Designing a nanobody against a bacterial YlbF family regulator

The target, a YlbF family regulator: MSDSEMKEAIKEFADKIMASDTYKEYLYQREKIKKQPELYDKVNEFRQRNFELQNETDGEDLFDRMDAFEKEYEKFRENPLVDDFLRAELSFCRLMQEVDLLLAQAIDFEL

The starting nanobody, numbered sequentially: QVQLQESGGGLVQPGGSLRLSCAASGFTLSIAGMYWVRQAPGEGREWVSVIHWLDGNTYYADSVKGRFTIARDNVKNTLYLLMDSLKSDDTAVYYCAAARDPNARMRDLDHWGQGTQVTVSS

Predicted structure:
């Protein structure tokens, strides 16, 4: 098989991914939330806070702070721009992980 | 089979630098959340840094922010942690880990390496 034949097959495969509802929804939601950069920045801030909270080891009210963060995050996700983006992102992550697994299985690679 | 293998640890003096590497095999690291986690003697595991795989955004624990840099090389399928201005508090075994959930918590990390020792000795 020539290099150009392999590249053409890869392009056709990528076109199938790009035609999927999952990819289209992710791209749409990503572009939509990025047009509100303050909101997109807040998504990233919540991710940072989620990581930092898991490293906290002191304070008499740690469970109260964890509970307050979860409630604040749930309220933040009531914004449909945020919630739609995060759901679309997760769905696309799952699609690409499945593609990776299926490709390995199809060529009989041990993952 | 999925494997993560860390390297680059060692003994350094305070203020020194190290570059840790994590070679991934059995999966493509650019489609997983990739993490550096450390464990000091007698302590629990601490999240150090993460790179979010879709947008490449990076996040750092406050204890290392400004001193450590996480990076990935998708061609080599390798994750890096560039460590500058090392302090004795940074002494730990450093693990690379992966999760399929882009917002995974430490208990949800699916794959772990064996760890590499970093010792910052005065």
């Amino acid at each position: 098989m020539s290099d150009s034949e392999m590249k053409e097959a890869i392009k056709e495969f990528a076109d199938k991914i790009m035609a999927s509802d999952t990819y289209k929804e992710y791209l749409y939601q990503r572009e939509k939330i990025k047009k509100q950069p303050e909101l997109y920045d807040k998504v990233n801030e919540f991710r940072q806070r989620n990581f930092e909270l898991q490293n906290e080891t002191d304070g008499e009210d740690l469970f109260d702070r964890m509970d307050a963060f979860e409630k604040e995050y749930e309220k933040f996700r009531e914004n449909p721009l945020v919630d739609d983006f995060l759901r679309a992102e997760l769905s696309f992550c799952r699609l690409m992980q499945e593609v990776d697994l299926l490709l390995a299985q199809a060529i009989d690679f041990e993952l | 089979q999925v494997q993560l293998q860390e390297s680059g640890g060692g003994l350094v003096q305070p203020g020194g630098s190290l570059r840790l590497s994590c070679a991934a095999s059995g999966f493509t690291l650019s489609i997983a959340g990739m993490y550096w986690v450390r464990q000091a003697p007698g302590e629990g595991r601490e999240w150090v840094s993460v790179i979010h795989w879709l947008d490449g955004n990076t996040y750092y624990a406050d204890s290392v922010k400004g001193r450590f840099t996480i990076a990935r090389d998708n061609v080599k399928n390798t994750l890096y942690l560039l460590m500058d201005s090392l302090k004795s508090d940074d002494t730990a075994v450093y693990y690379c880990a992966a999760a399929r959930d882009p917002n995974a918590r430490m208990r949800d990390l699916d794959h772990w390496g064996q760890g590499t020792q970093v010792t910052v000795s005065s």

All structures and binding effects here are computed predictions, not measurements.

Problem: What does R105L, in the binder's CDR3 loop, do?

Solution: Predicted binding is about the same, so the start remains the working design. Arginine hydrogen-bonds to target Asn50, rests against Gln54 and forms a salt bridge with Glu70. Leucine only grazes them, which suggests these side-chain contacts are dispensable here.

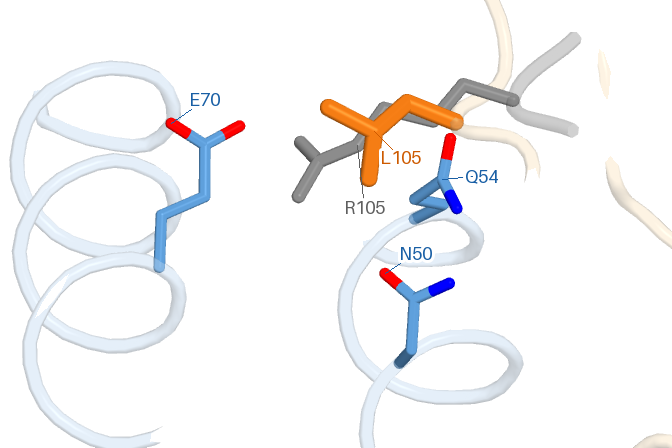
R105L beside target Asn50, Gln54 and Glu70, with the old side chain gray, the new one orange and the target's residues blue. These views use one predicted model apiece and draw its polar contacts as dashes; the discussion ignores those that don't recur across predictions.

Problem: How does G26S+D55R+N57I+R105Y, spanning all three CDRs, fare?

Solution: It underperforms in silico and has no reliable pose. Binder Asp55 had bonded to target Tyr40 and Arg47, and binder Asn57 to target Asn44. An arginine at 55 might repel Arg47, and isoleucine's side chain cannot hydrogen-bond, but no single swap can be blamed.

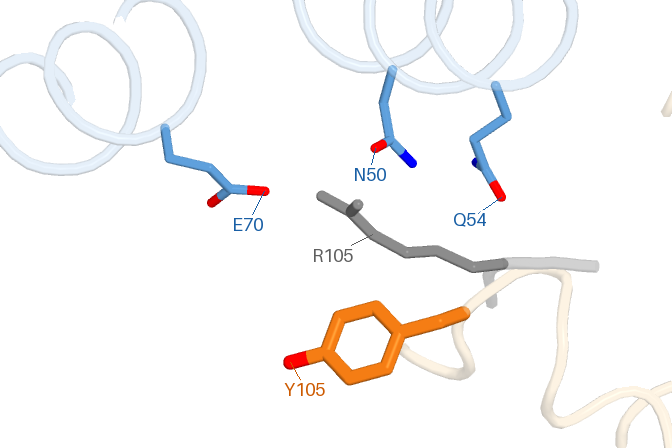
R105Y laid onto the earlier design's pose, near target Asn50, Gln54 and Glu70.

Problem: What follows from R100L in CDR3?

Solution: The prediction hardly moves, and the swap is set aside. Leucine keeps arginine's packing and backbone hydrogen bond with target Gln97. The backbone bond to target Arg94 disappears, as does binder Arg105's bond to target Asn50, at no evident net cost.

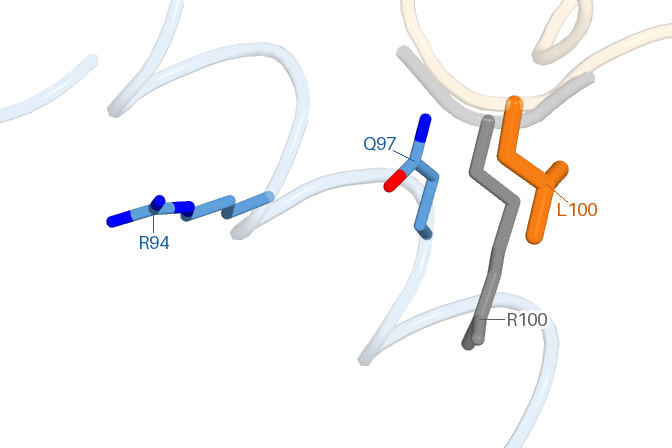
R100L with target Arg94 and Gln97.

Problem: What about I31N+Y59L+P102F+N103E, spread over the three CDRs?

Solution: This is a large predicted loss, with no dependable pose. Binder Ile31 had lain against target Met96, Gln97 and Asp100, binder Tyr59 against target Asn44, Arg47 and Gln48, and binder Pro102 against target Leu90 and Cys93. Several packing surfaces change at once, so their effects cannot be separated.

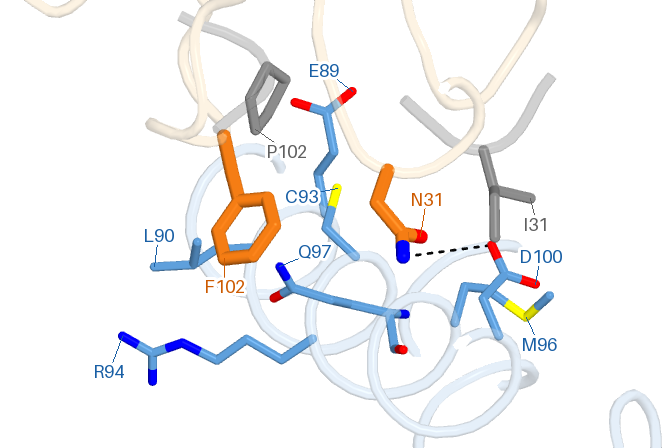
I31N and P102F among target Glu89, Leu90, Cys93, Arg94, Met96, Gln97 and Asp100.

Problem: How does R100S in CDR3 compare?

Solution: It brings a predicted gain and becomes the working design. Serine keeps the backbone bond to target Gln97, while arginine's packing there and its bond to target Arg94 go. Lost contacts do not explain a gain, but since leucine was neutral, a small polar residue may suit the loop better.

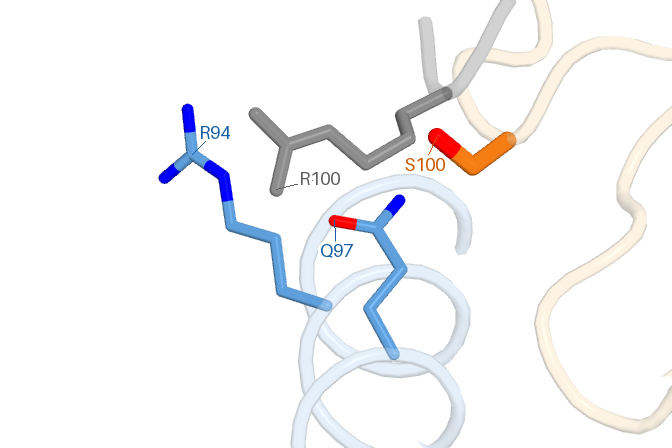
R100S with target Arg94 and Gln97.

Problem: What happens with N103S, further along CDR3?

Solution: It is expected to hurt badly and is dropped. Asparagine only brushed target Arg47, and the serine design cannot be placed with confidence, so the contacts leave this unexplained.

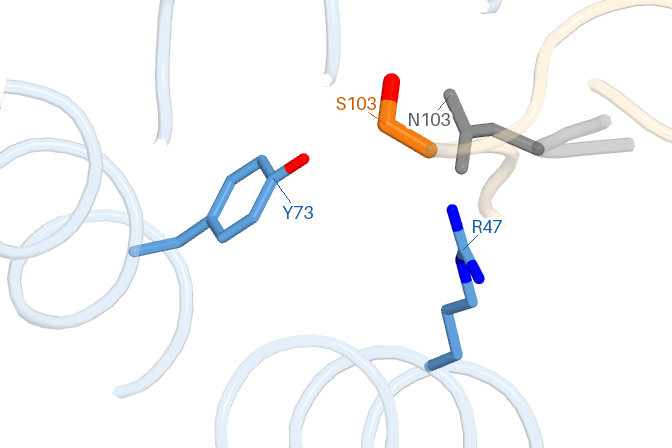
N103S near target Arg47 and Tyr73.

Problem: What is the effect of N57P in CDR2?

Solution: The result is level in silico, and the working design stands. Asparagine's hydrogen bonds to target Tyr40 and Asn44 give way to proline packing against Asn44. Binder Tyr59 loses its hold on Asn44 while binder Trp53 gains a bond to target Glu89, perhaps balancing the trade.

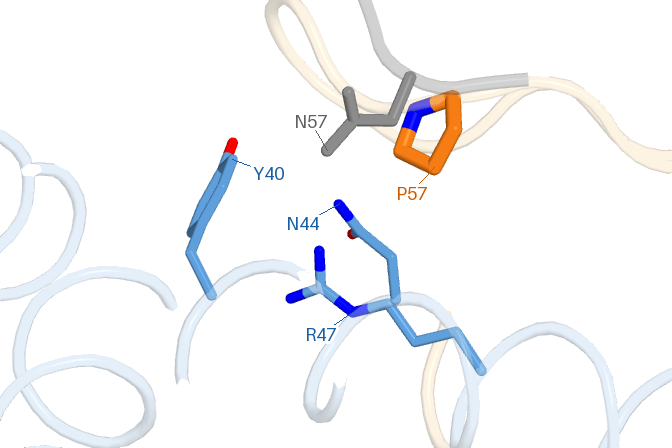
N57P with target Tyr40, Asn44 and Arg47.

Problem: How does S30Y in CDR1 turn out?

Solution: It gives a predicted loss. Serine had no steady contact, whereas tyrosine lies against target Met96 and Gln97 and makes a backbone bond to Asp100. These added contacts do not account for the outcome, a reminder that touching more of the target need not help.

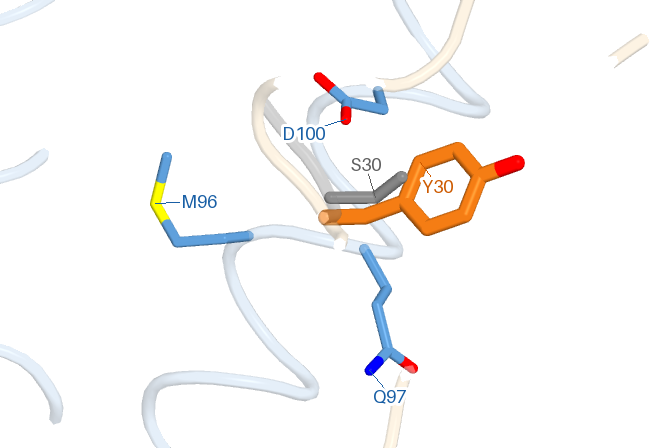
S30Y with target Met96, Gln97 and Asp100.

Problem: What comes of G33L+H52Y+N103S+M106I, across all three CDRs?

Solution: The combination outperforms in silico and becomes the working design. Leu33 reaches target Phe51, where glycine made no steady contact. Tyr52 extends histidine's packing from target Arg47 to Phe51 and Glu89. Ile106 keeps methionine's backbone bond to target Gln54 and adds packing there. Elsewhere, binder Tyr35 gains a bond to Gln54, and binder Phe27 meets target Phe109.

No swap can take the credit alone. Ser103, which just skims target Asn50, is carried along despite its large predicted loss by itself, so its effect seems to depend on context.

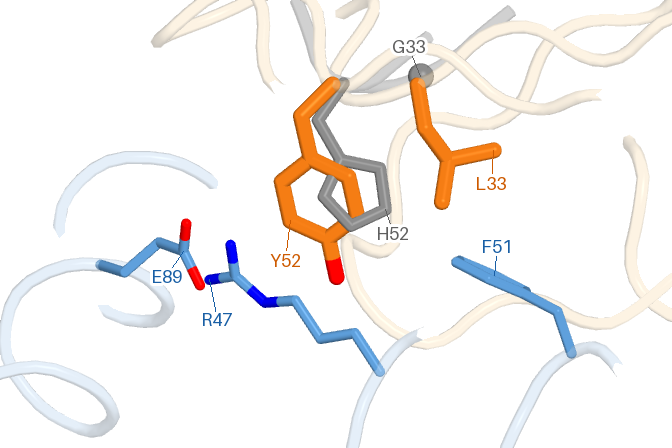
H52Y and G33L with target Arg47, Phe51 and Glu89.

Problem: What does Y52H, restoring the original CDR2 residue, do?

Solution: It is expected to help and joins the working design. Histidine gives up tyrosine's packing with target Phe51 and Glu89, stays against Arg47, and hydrogen-bonds to Arg47 and Glu89. This charged patch appears to prefer a compact ring that can both donate and accept hydrogen bonds. The previous gain therefore probably came from the other swaps as a group.

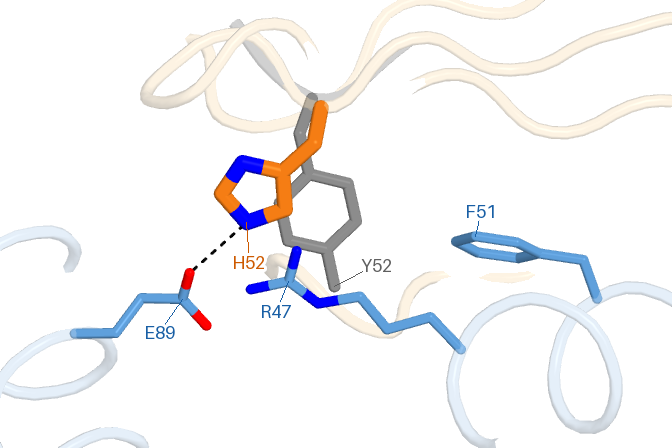
Y52H with target Arg47, Phe51 and Glu89.

Problem: How does A104W in the binder's CDR3 fare?

Solution: A large predicted loss follows. Alanine made only glancing contact with target Phe51, and the tryptophan design has no trustworthy pose. The bulky ring may not fit, or may reshape the loop.

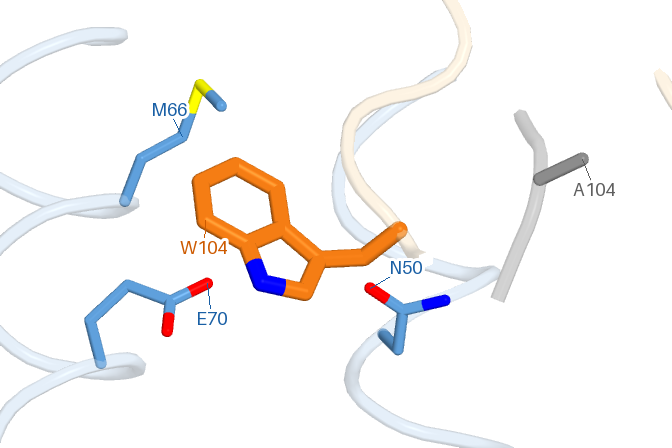
A104W laid onto the earlier design's pose, near target Asn50, Met66 and Glu70.

Problem: What about F27E in CDR1?

Solution: It underperforms in silico. Phenylalanine nestles among target Leu103, Ala104, Ile107, Phe109 and Leu111, while glutamate scarcely reaches target Asp100 and Ala104. A negative charge is probably a poor match for a hydrophobic patch with an acidic neighbour.

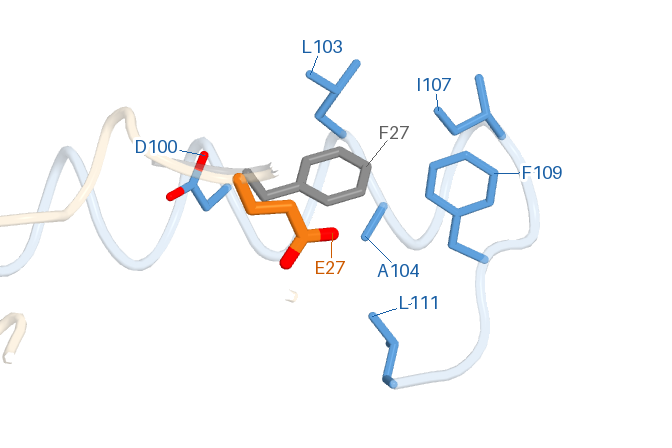
F27E with target Asp100, Leu103, Ala104, Ile107, Phe109 and Leu111.

Problem: What follows from Y35L, at the end of CDR1?

Solution: The swap is expected to hurt. Leucine still touches target Phe51 but loses tyrosine's packing and hydrogen bond with Gln54, and binder Leu33 slips off Phe51. New contacts with target Asn55 apparently do not compensate, suggesting that tyrosine's reach and hydroxyl matter.

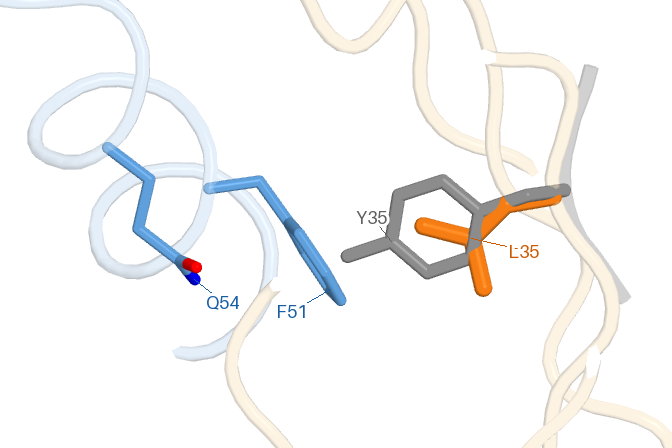
Y35L with target Phe51 and Gln54.

Problem: What is the effect of R105P in CDR3?

Solution: The predicted loss is large. Arginine hydrogen-bonded to target Asn50 and leaned on Gln54. Proline merely grazes Gln54, and binder Tyr35 loses its bond to that residue. Because leucine was tolerated at 105, albeit in the starting design, proline's constraint on the backbone is a likelier cause than the missing arginine.

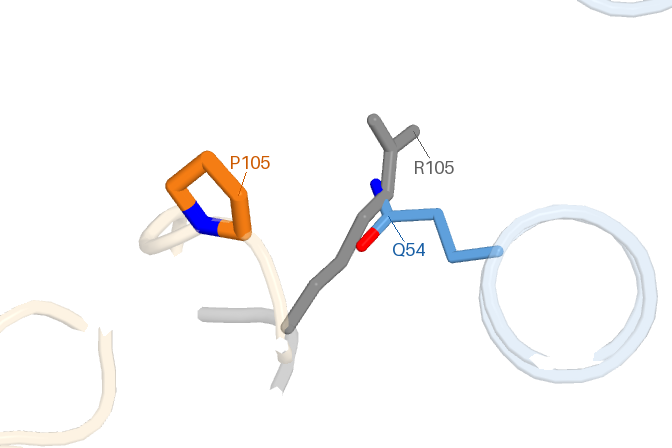
R105P near target Gln54, with the old binder laid onto the new pose.

Problem: How does Y35G in CDR1 compare?

Solution: It underperforms by a wide margin in silico. Glycine retains none of tyrosine's contacts with target Phe51 and Gln54. Leucine, which still reached Phe51, cost less, so filling this space seems to matter alongside the hydrogen bond.

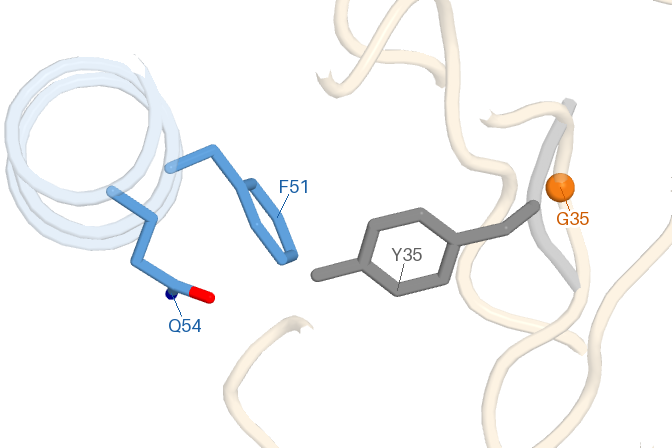
Y35G with target Phe51 and Gln54.

Problem: What happens with R107Q in CDR3?

Solution: Predicted binding is essentially unchanged, and arginine stays. Neither side chain makes steady contact with the target, which may be why removing the charge matters so little.

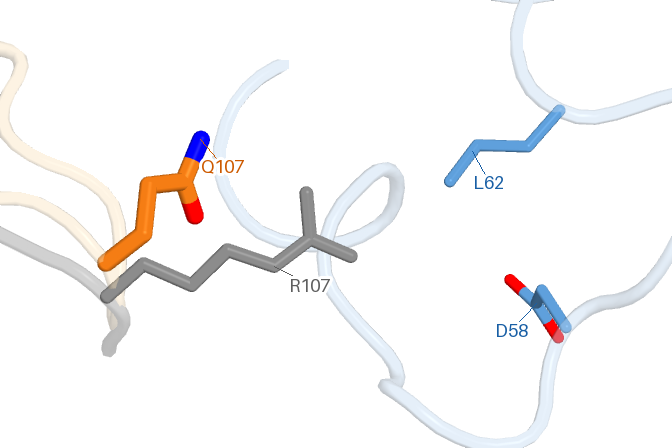
R107Q with target Asp58 and Leu62.

Problem: What does I106L, also in CDR3, do?

Solution: It ties in silico, so isoleucine remains. Both residues sit against target Gln54 and bond to it through the backbone. Where the side chain branches appears unimportant.

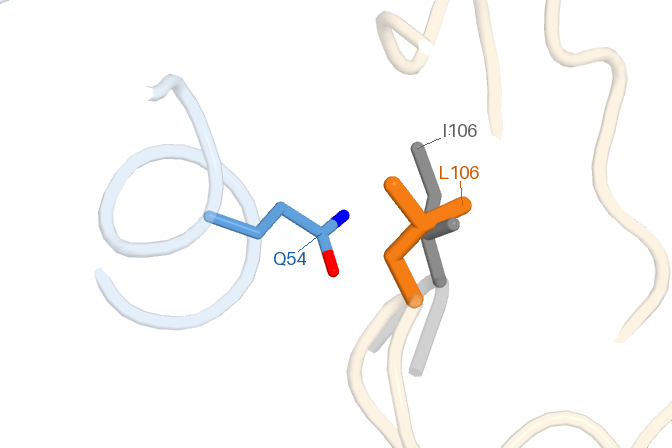
I106L with target Gln54.

Problem: How does V50L in CDR2 turn out?

Solution: It is expected to hurt severely. Leucine touches target Phe51 as valine did, but binder Tyr35 loses its packing with Phe51 and its bond to target Gln54, bonding to target Asn55 instead. Binder Trp47 also leaves Gln54. One extra carbon may be enough to crowd this cluster out of alignment.

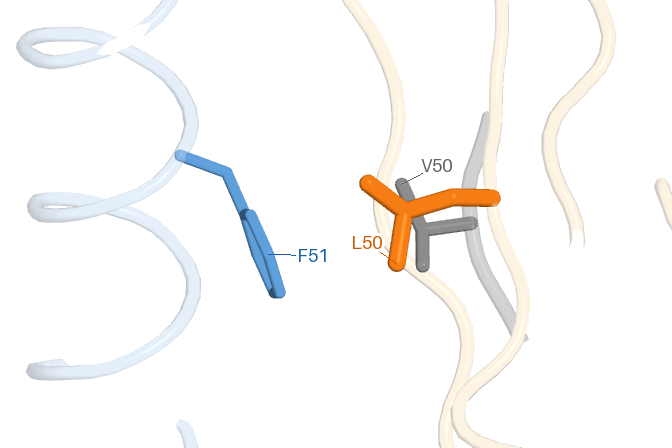
V50L with target Phe51.

The best design carries G33L+R100S+N103S+M106I, a large predicted gain over the start: QVQLQESGGGLVQPGGSLRLSCAASGFTLSIALMYWVRQAPGEGREWVSVIHWLDGNTYYADSVKGRFTIARDNVKNTLYLLMDSLKSDDTAVYYCAAASDPSARIRDLDHWGQGTQVTVSS

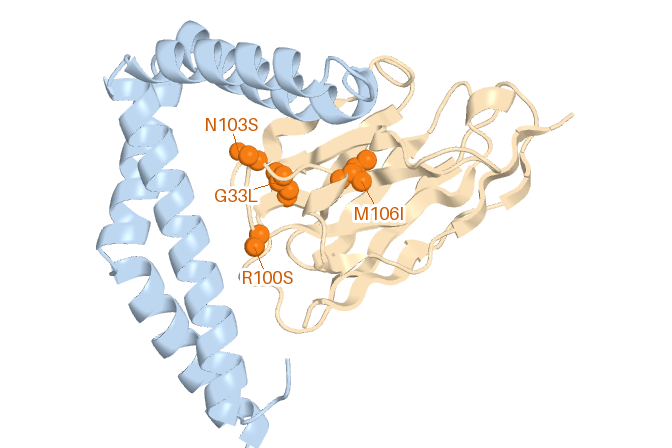
The whole final complex, with the target pale blue, the binder pale orange and the side chains that differ from the start as orange spheres.

The predictions favor a closely fitted cluster around target Phe51 and Gln54. On the binder, that means tyrosine at 35 for its ring and hydroxyl, and compact valine at 50, alongside Trp47. Leu33, Ser103 and Ile106 are supported as a group, and leucine serves about equally at 106.

Elsewhere, they favor hydrophobic phenylalanine at binder position 27 for the patch around target Phe109, histidine over tyrosine at binder position 52 for target Arg47 and Glu89, and small serine at binder position 100 beside target Gln97. The binder changes they argue against are a negative charge at 27, added bulk at 30, 50 or 104, a smaller side chain at 35, proline at 105, and serine at 103 without its accompanying swaps.